User: The target is a DUF1858 domain-containing protein from Thermotogota: MLSELNENMTLKEIADLHPELYEILQHFGFNLNVGKMSSLKDACKKKGLNLPEVLKTLNRKVKELNQREKEIDEAIKKRKRDF
The starting nanobody is: QLQLVESGGGLVQAGGSMRLSCAASRNIADLEVGWHRQAPGKQRELVAKIYGDDTSYADSVKGRFTISRDNTKNTVYLQMNSLKVEDTAVYYCAALDLSEASLYWGQGTQVTVSS

The two are predicted to dock like this:
């Protein structure tokens, strides 16, 4: 389960959590080769992006990923019980 | 759930122009749509983005590329003018549904700029 993201996390930390988070960061236009050690807050300021909206979008993905993991875990538990 | 198909790529001489199209399988008026590109040996990068009436561009293409959309055709365009050899890449269309944080990608179209 992934924890809620915050503005002080670096682009690298967020991107390394999951490929879908990496892709959303790419879509916002962040440079993930150079400057990925910048915090989300600083990177948004540099790019002129709305930090609250970016963070909200990223945390919606985190919730979706956690729900997806929960559903997989429940399916695995059900299969084990049925044996 | 959302299919994106890029078209319009091909071979063009430096200094030339080309228009790419991204056709969507459903209405995209509320989506944040962008063009990305991936040159050989490089990471994919955002080139241009449109959301509502707001557009943004990578510094490397400002003044040369224009993103636009026609919501009646569910299509986003990238007009590329004054093309340079360094613009050579596979160009991908991507659409982000901000409310669900769902990101959809097309298959890509090759653009090759010869000197």
């Amino acid at each position: 389960m992934l924890s809620e993201l915050n503005e002080n996390m670096t682009l690298k930390e967020i991107a390394d959590l999951h490929p879908e988070l990496y892709e959303i960061l790419q879509h916002f236009g962040f440079n993930l080769n150079v400057g990925k050690m910048s915090s989300l807050k600083d990177a948004c300021k540099k790019k002129g992006l709305n930090l609250p909206e970016v963070l909200k979008t990223l945390n919606r993905k985190v919730k979706e990923l956690n729900q997806r993991e929960k559903e997989i875990d429940e399916a695995i538990k059900k299969r084990k019980r049925d044996f | 759930q959302l299919q994106l198909v890029e078209s319009g790529g091909g071979l063009v001489q430096a200094g030339g122009s080309m228009r790419l199209s991204c056709a969507a399988s459903r209405n995209i008026a509320d989506l944040e749509v962008g063009w990305h590109r991936q040159a050989p040996g490089k990471q994919r990068e955002l080139v241009a983005k449109i959301y509502g009436d707001d557009t943004s561009y990578a510094d490397s293409v400002k003044g040369r590329f224009t993103i636009s959309r026609d919501n009646t055709k569910n299509t986003v365009y990238l007009q590329m003018n004054s093309l340079k050899v360094e613009d050579t890449a596979v160009y991908y269309c991507a659409a982000l549904d901000l409310s669900e944080a769902s990101l959809y990608w097309g298959q890509g179209t090759q653009v090759t700029v010869s000197s």
How does it sit?

Model: The complexes are modeled, so structures and binding outcomes alike are predictions, not measurements. Numbering is sequential along each chain, with no antibody scheme.

The nanobody lies against a mostly helical patch. Its Glu32, His36, Lys49, Leu96 and Leu103 meet the target's His27, while Leu98 and Ala101 in CDR3 together reach the target's Thr57, Arg60 and Lys61. From the framework, Arg44 forms a salt bridge with the target's Glu23.

User: The binder's Leu103 rests against the target's Glu23, Ile24 and His27. What happens to affinity with glutamate in place of Leu103?

Model: Predicted affinity falls sharply, and no reliable pose emerges. A carboxylate probably forfeits nonpolar packing while repelling the target's Glu23. The start remains the reference, the best design so far.

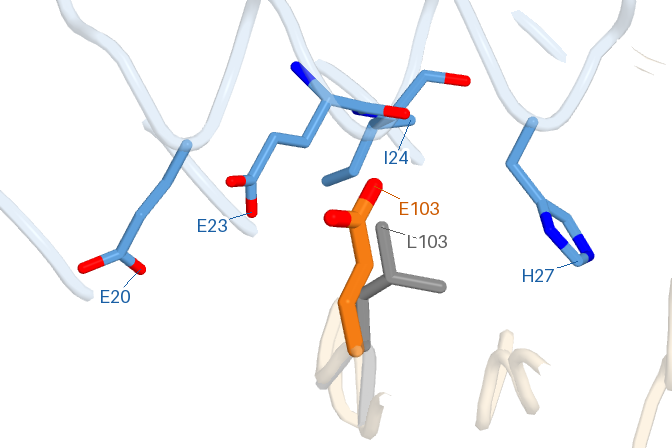
Glutamate (orange) in place of Leu103 (gray), overlaid on the earlier pose, with target Glu23, Ile24 and His27 (blue). In every panel, a dashed line is a polar contact in that particular model; some don't hold up in repeat predictions, and the text doesn't count them.

User: In CDR1, Glu32 makes a backbone hydrogen bond to the target's His27. Does proline in place of Glu32 count as a gain?

Model: No, it loses much predicted binding and has no dependable pose. Proline lacks an amide hydrogen and restricts the backbone, either of which could disrupt that bond.

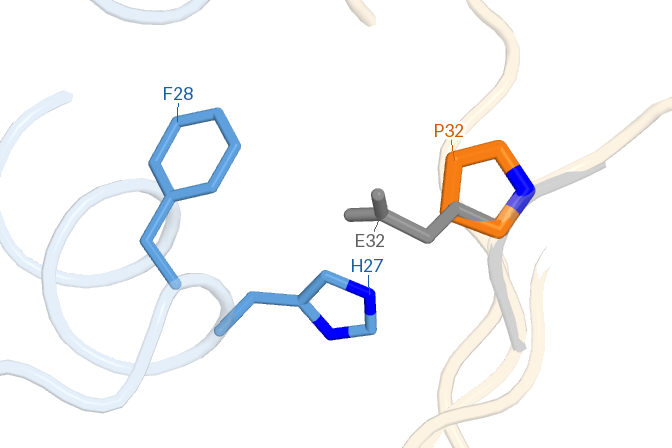
Proline in place of Glu32, overlaid on the earlier pose, with target His27 and Phe28.

User: In CDR3, Ser99 grazes the target's Arg60, and Glu100 its Glu64. Do glutamate in place of Ser99 and arginine in place of Glu100 cost anything?

Model: No, predicted binding improves, and this variant becomes the reference. Both contacts stay marginal. Better charge matching may help, but neither change can be credited alone.

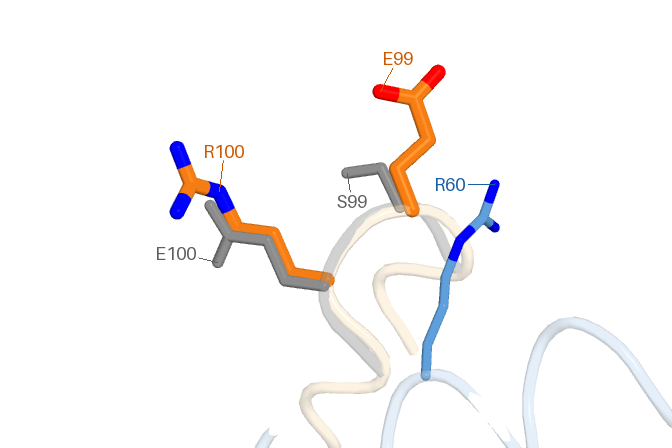
Glutamate and arginine in place of Ser99 and Glu100, with target Arg60.

User: Val33 in CDR1 brushes the target's His27. The binder's Leu98 lies against target Phe28 and Thr57, with a backbone bond to Arg60. Describe the effect of asparagine in place of Val33 and histidine in place of Leu98.

Model: Predicted affinity holds steady, so the reference stays. Histidine keeps those contacts and adds a hydrogen bond to the target's Thr57, perhaps offset by the binder's Ala101 losing its packing there.

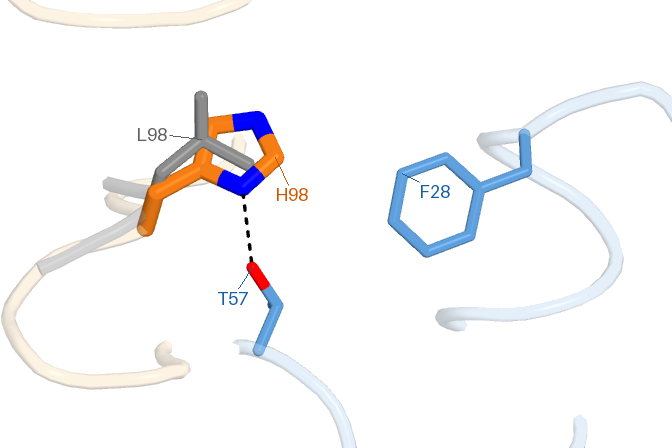
Histidine in place of Leu98, with target Phe28 and Thr57.

User: Lys49 in CDR2 now skims the target's His27 and Phe28, and Leu98 sits as before. Is alanine in place of Lys49, with isoleucine in place of Leu98, a gain?

Model: No, predicted binding drops steeply, with no credible pose. Shortening the lysine or branching near the CDR3 backbone could spoil the fit; this pair cannot say which.

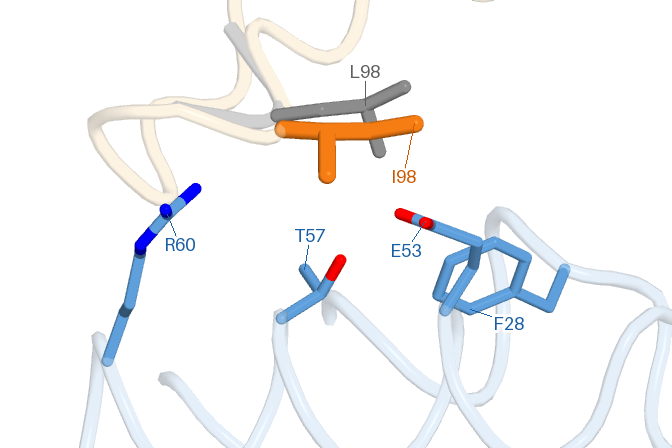
Isoleucine in place of Leu98, with target Phe28, Thr57 and Arg60.

User: The binder's Arg100 grazes target Glu64, and its Leu103 contacts target Glu23 and His27. Is there a cost to lysine in place of Arg100 and valine in place of Leu103?

Model: Yes, a large predicted loss. Lysine remains peripheral, while valine packs against the target's Glu23 and Ile24 but not His27. Despite new contacts elsewhere, the binder loses its His36 hydrogen bond and Arg44 salt bridge. Valine's shorter reach is a plausible cause, though it is not isolated.

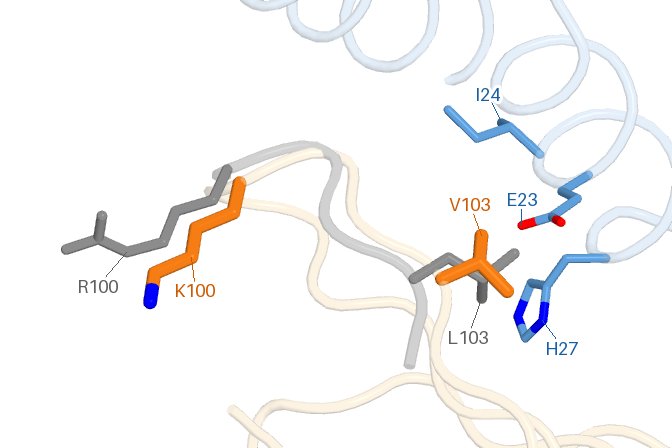
Valine and lysine in place of Leu103 and Arg100, with target Glu23, Ile24 and His27.

User: The binder's Ala101 nestles against target Thr57, Arg60 and Lys61, with a backbone bond to the last. How does affinity respond to threonine in place of Ala101?

Model: It is predicted to fall sharply, leaving no trustworthy pose. The branched side chain may fit poorly in this version of the loop.

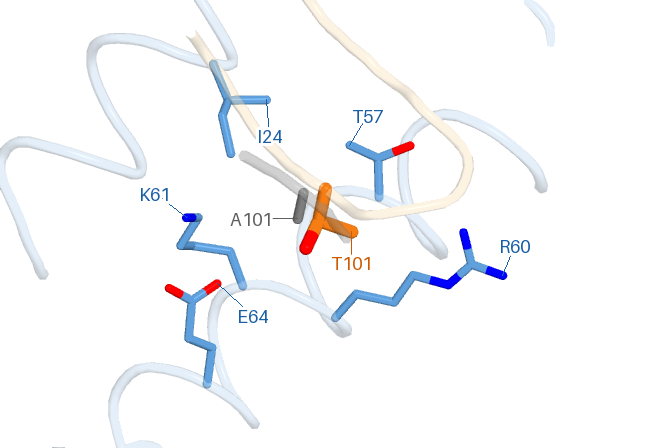
Threonine in place of Ala101, with target Thr57, Arg60, Lys61 and Glu64.

User: The binder's Lys49 only skims target His27 and Phe28. Should glutamate in place of Lys49 be considered a gain?

Model: No, predicted binding is far weaker, with no convincing pose. Such light contacts do not explain this, though charge reversal may matter.

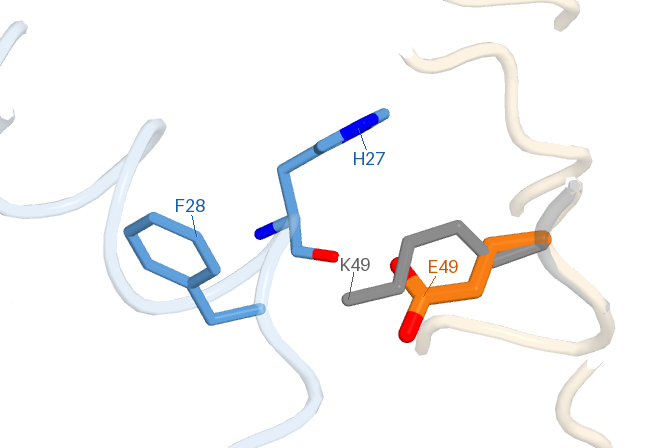
Glutamate in place of Lys49, overlaid on the earlier pose, with target His27 and Phe28.

User: The binder's Glu32 leans on target His27 and makes a backbone bond to it. Does aspartate in place of Glu32 cost anything?

Model: No, it gains predicted binding and becomes the reference. Aspartate keeps the backbone bond and trades packing for another hydrogen bond to His27, which the binder's Lys49 now presses against. The shorter side chain seems to position its carboxylate better.

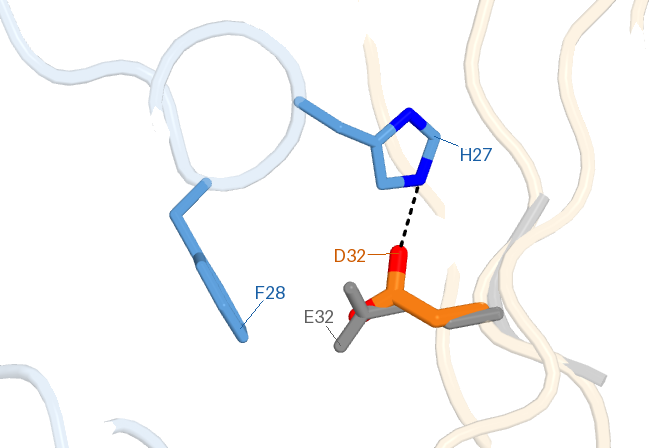
Aspartate in place of Glu32, with target His27 and Phe28.

User: The binder's Ala101 still meets target Arg60 and Lys61. What follows from glutamate in place of Ala101?

Model: Predicted affinity plunges, and the pose is uncertain. Despite those positive neighbors, glutamate may be too large or too near the target's Glu64.

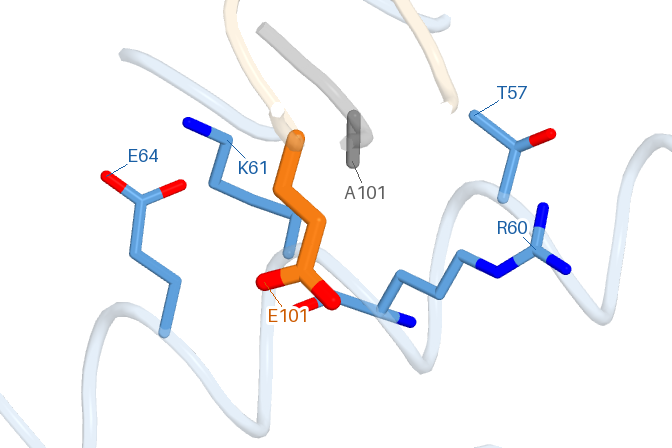
Glutamate in place of Ala101, overlaid on the earlier pose, with target Arg60, Lys61 and Glu64.

User: The binder's Val33 hardly reaches target His27. Is isoleucine in place of Val33 a gain?

Model: No, it is neutral for predicted binding, and valine stays. Isoleucine makes equally little contact, so its extra carbon probably adds nothing to the interface.

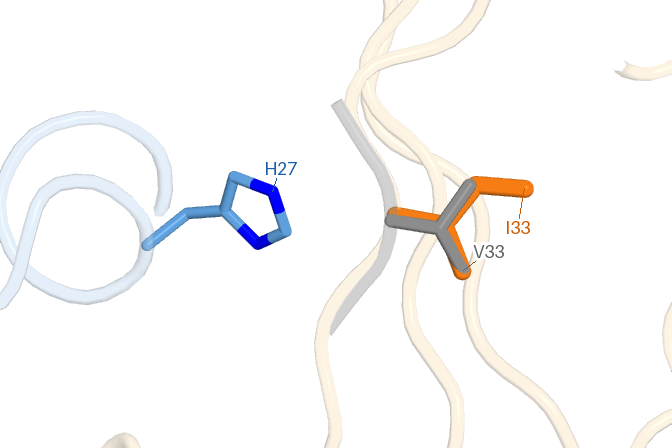
Isoleucine in place of Val33, with target His27.

User: The binder's Glu99 and Arg100 lightly touch target Arg60 and Glu64, respectively. Is binding lost with alanine in place of Glu99 and threonine in place of Arg100?

Model: No, predicted binding improves, making this the reference. The contacts remain faint and do not explain the gain, which suggests that charge matching is unnecessary here.

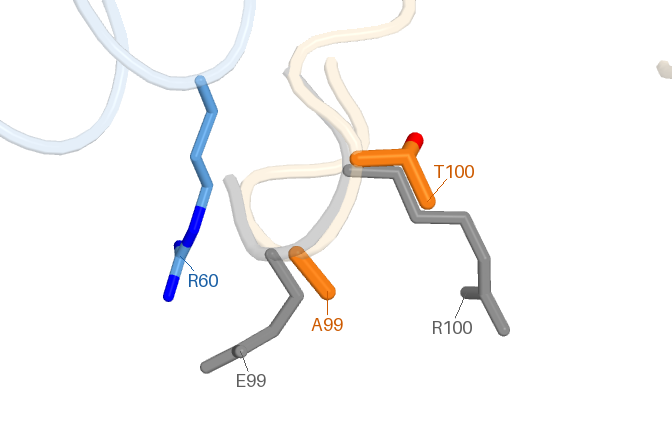
Alanine and threonine in place of Glu99 and Arg100, with target Arg60.

User: The binder's Leu98 and Ala101 both lie against target Thr57, with backbone bonds to its Arg60 and Lys61, respectively. Describe the effect of tyrosine in place of Leu98 and threonine in place of Ala101.

Model: Predicted affinity is about the same, and the reference stands. Tyrosine adds packing with target Phe28 but loses the Arg60 bond; threonine gives up target Thr57 and hydrogen-bonds to Glu64. Threonine's earlier penalty thus seems to depend on context, whether the tyrosine or the changes adopted since.

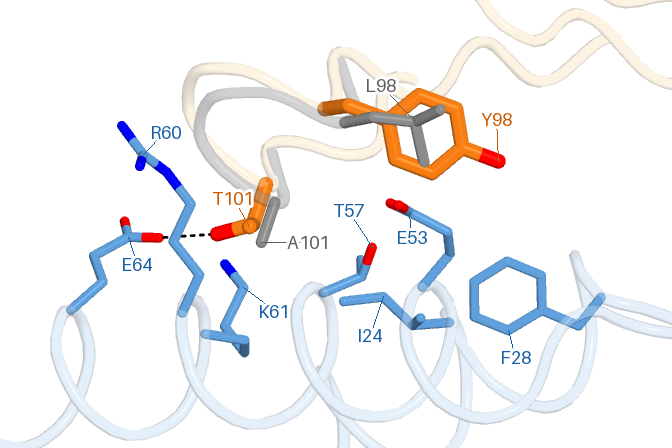
Tyrosine and threonine in place of Leu98 and Ala101, with target Phe28, Thr57, Arg60 and Glu64.

User: Ala94, at the base of CDR3, just brushes target His27. Does serine in place of Ala94 gain binding?

Model: No, predicted binding weakens. Serine hydrogen-bonds to His27, but the binder's His36 loses its own bond there, and its Arg44 loses the salt bridge. The new bond apparently displaces more useful ones.

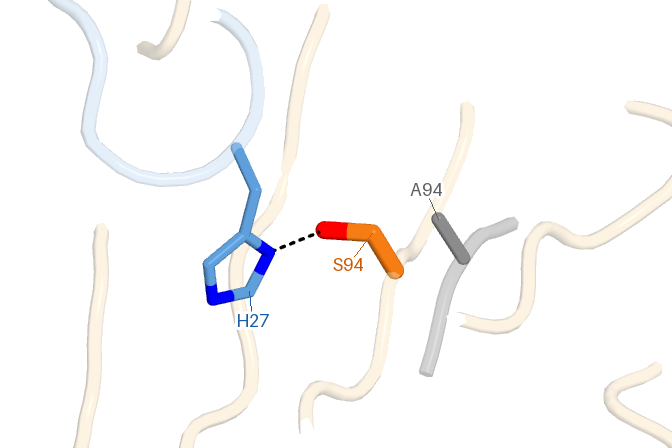
Serine in place of Ala94, with target His27.

User: Gly34 in CDR1 scarcely contacts target His27. Does leucine in place of Gly34 carry a cost?

Model: Yes, a heavy one in predicted binding, with no reliable pose. Leucine probably fills space that the target's histidine needs.

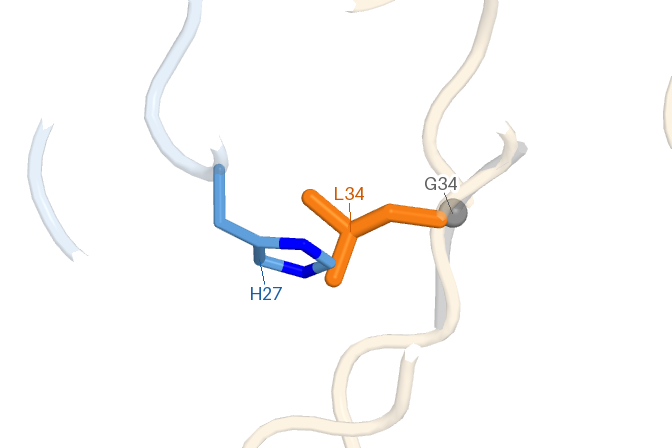
Leucine in place of Gly34, overlaid on the earlier pose, with target His27.

User: The binder's Gly34 and Thr100 graze target His27 and Glu64, respectively. What happens with alanine in place of Gly34 and lysine in place of Thr100?

Model: Predicted affinity falls a long way. Both contacts stay light, but the interface shifts: CDR2 and CDR3 gain contacts while the framework loses some with target Gln26, Gly29 and Asn33. Even a methyl group may crowd His27, although the lysine could contribute.

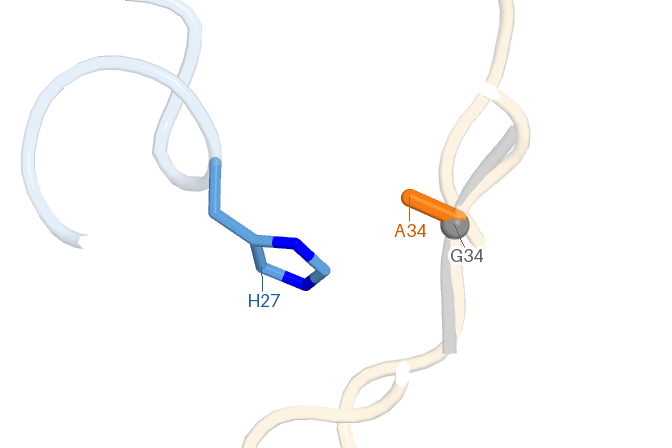
Alanine in place of Gly34, with target His27.

User: The binder's Lys49 rests on target His27, and its Leu96 on target His27 and Phe28. Is arginine in place of both Lys49 and Leu96 a gain?

Model: No, the predicted loss is large, and no pose is dependable. A bulky charge probably suits leucine's aromatic neighbors poorly, but either change could be responsible.

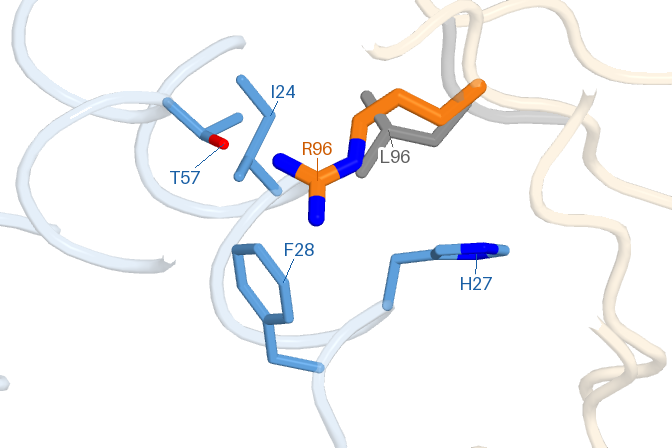
Arginine in place of Leu96, with target Ile24, His27 and Phe28.

User: With the binder's Gly34 and Leu96 still beside target His27, do alanine in place of Gly34 and isoleucine in place of Leu96 cost anything?

Model: Yes, predicted binding is far weaker, without a credible pose. Crowding by alanine would fit the other glycine replacements, though isoleucine's different branching may also hurt.

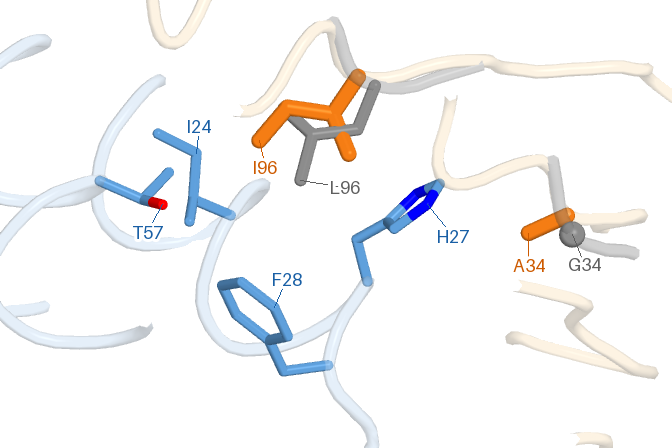
Isoleucine and alanine in place of Leu96 and Gly34, with target Ile24, His27 and Phe28.

User: Which design ranks highest?

Model: The one with aspartate in place of Glu32, alanine in place of Ser99 and threonine in place of Glu100: QLQLVESGGGLVQAGGSMRLSCAASRNIADLDVGWHRQAPGKQRELVAKIYGDDTSYADSVKGRFTISRDNTKNTVYLQMNSLKVEDTAVYYCAALDLATASLYWGQGTQVTVSS
Its predicted binding is far better than the start's, and its interface is modeled with confidence.

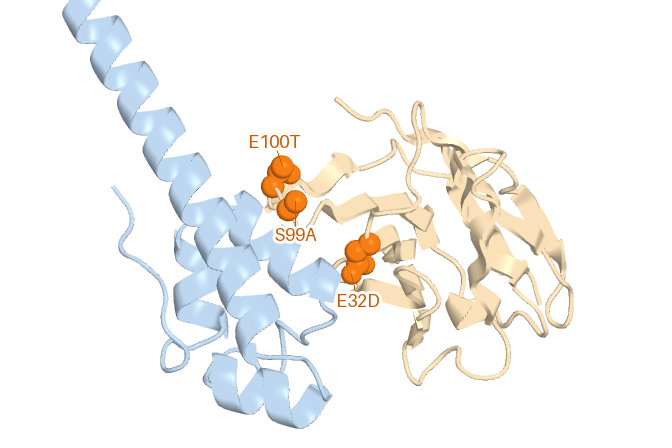
The final complex, target pale blue and binder pale orange, with the changed side chains Asp32, Ala99 and Thr100 as orange spheres.

User: What does this target want from a binder?

Model: The predictions favor a close fit around the target's His27: hydrogen bonds from the binder's Asp32 and His36, packing from its Lys49, Leu96 and Leu103, and room left by its Gly34. In the framework, Gln43, Arg44, Leu46 and Trp105 add contacts, though these, like His36, are never varied.

Near the target's Thr57, Arg60 and Lys61, the models favor packing and backbone bonds from the binder's Leu98 and small Ala101, with histidine or tyrosine at 98 tolerated in combination. Binder positions 99 and 100 fare best as a small, uncharged pair, and 33 is permissive.

The predictions argue against proline at binder position 32, glutamate at 49, 101 or 103, added bulk at 34, and serine at 94, whose new hydrogen bond comes with the loss of existing ones.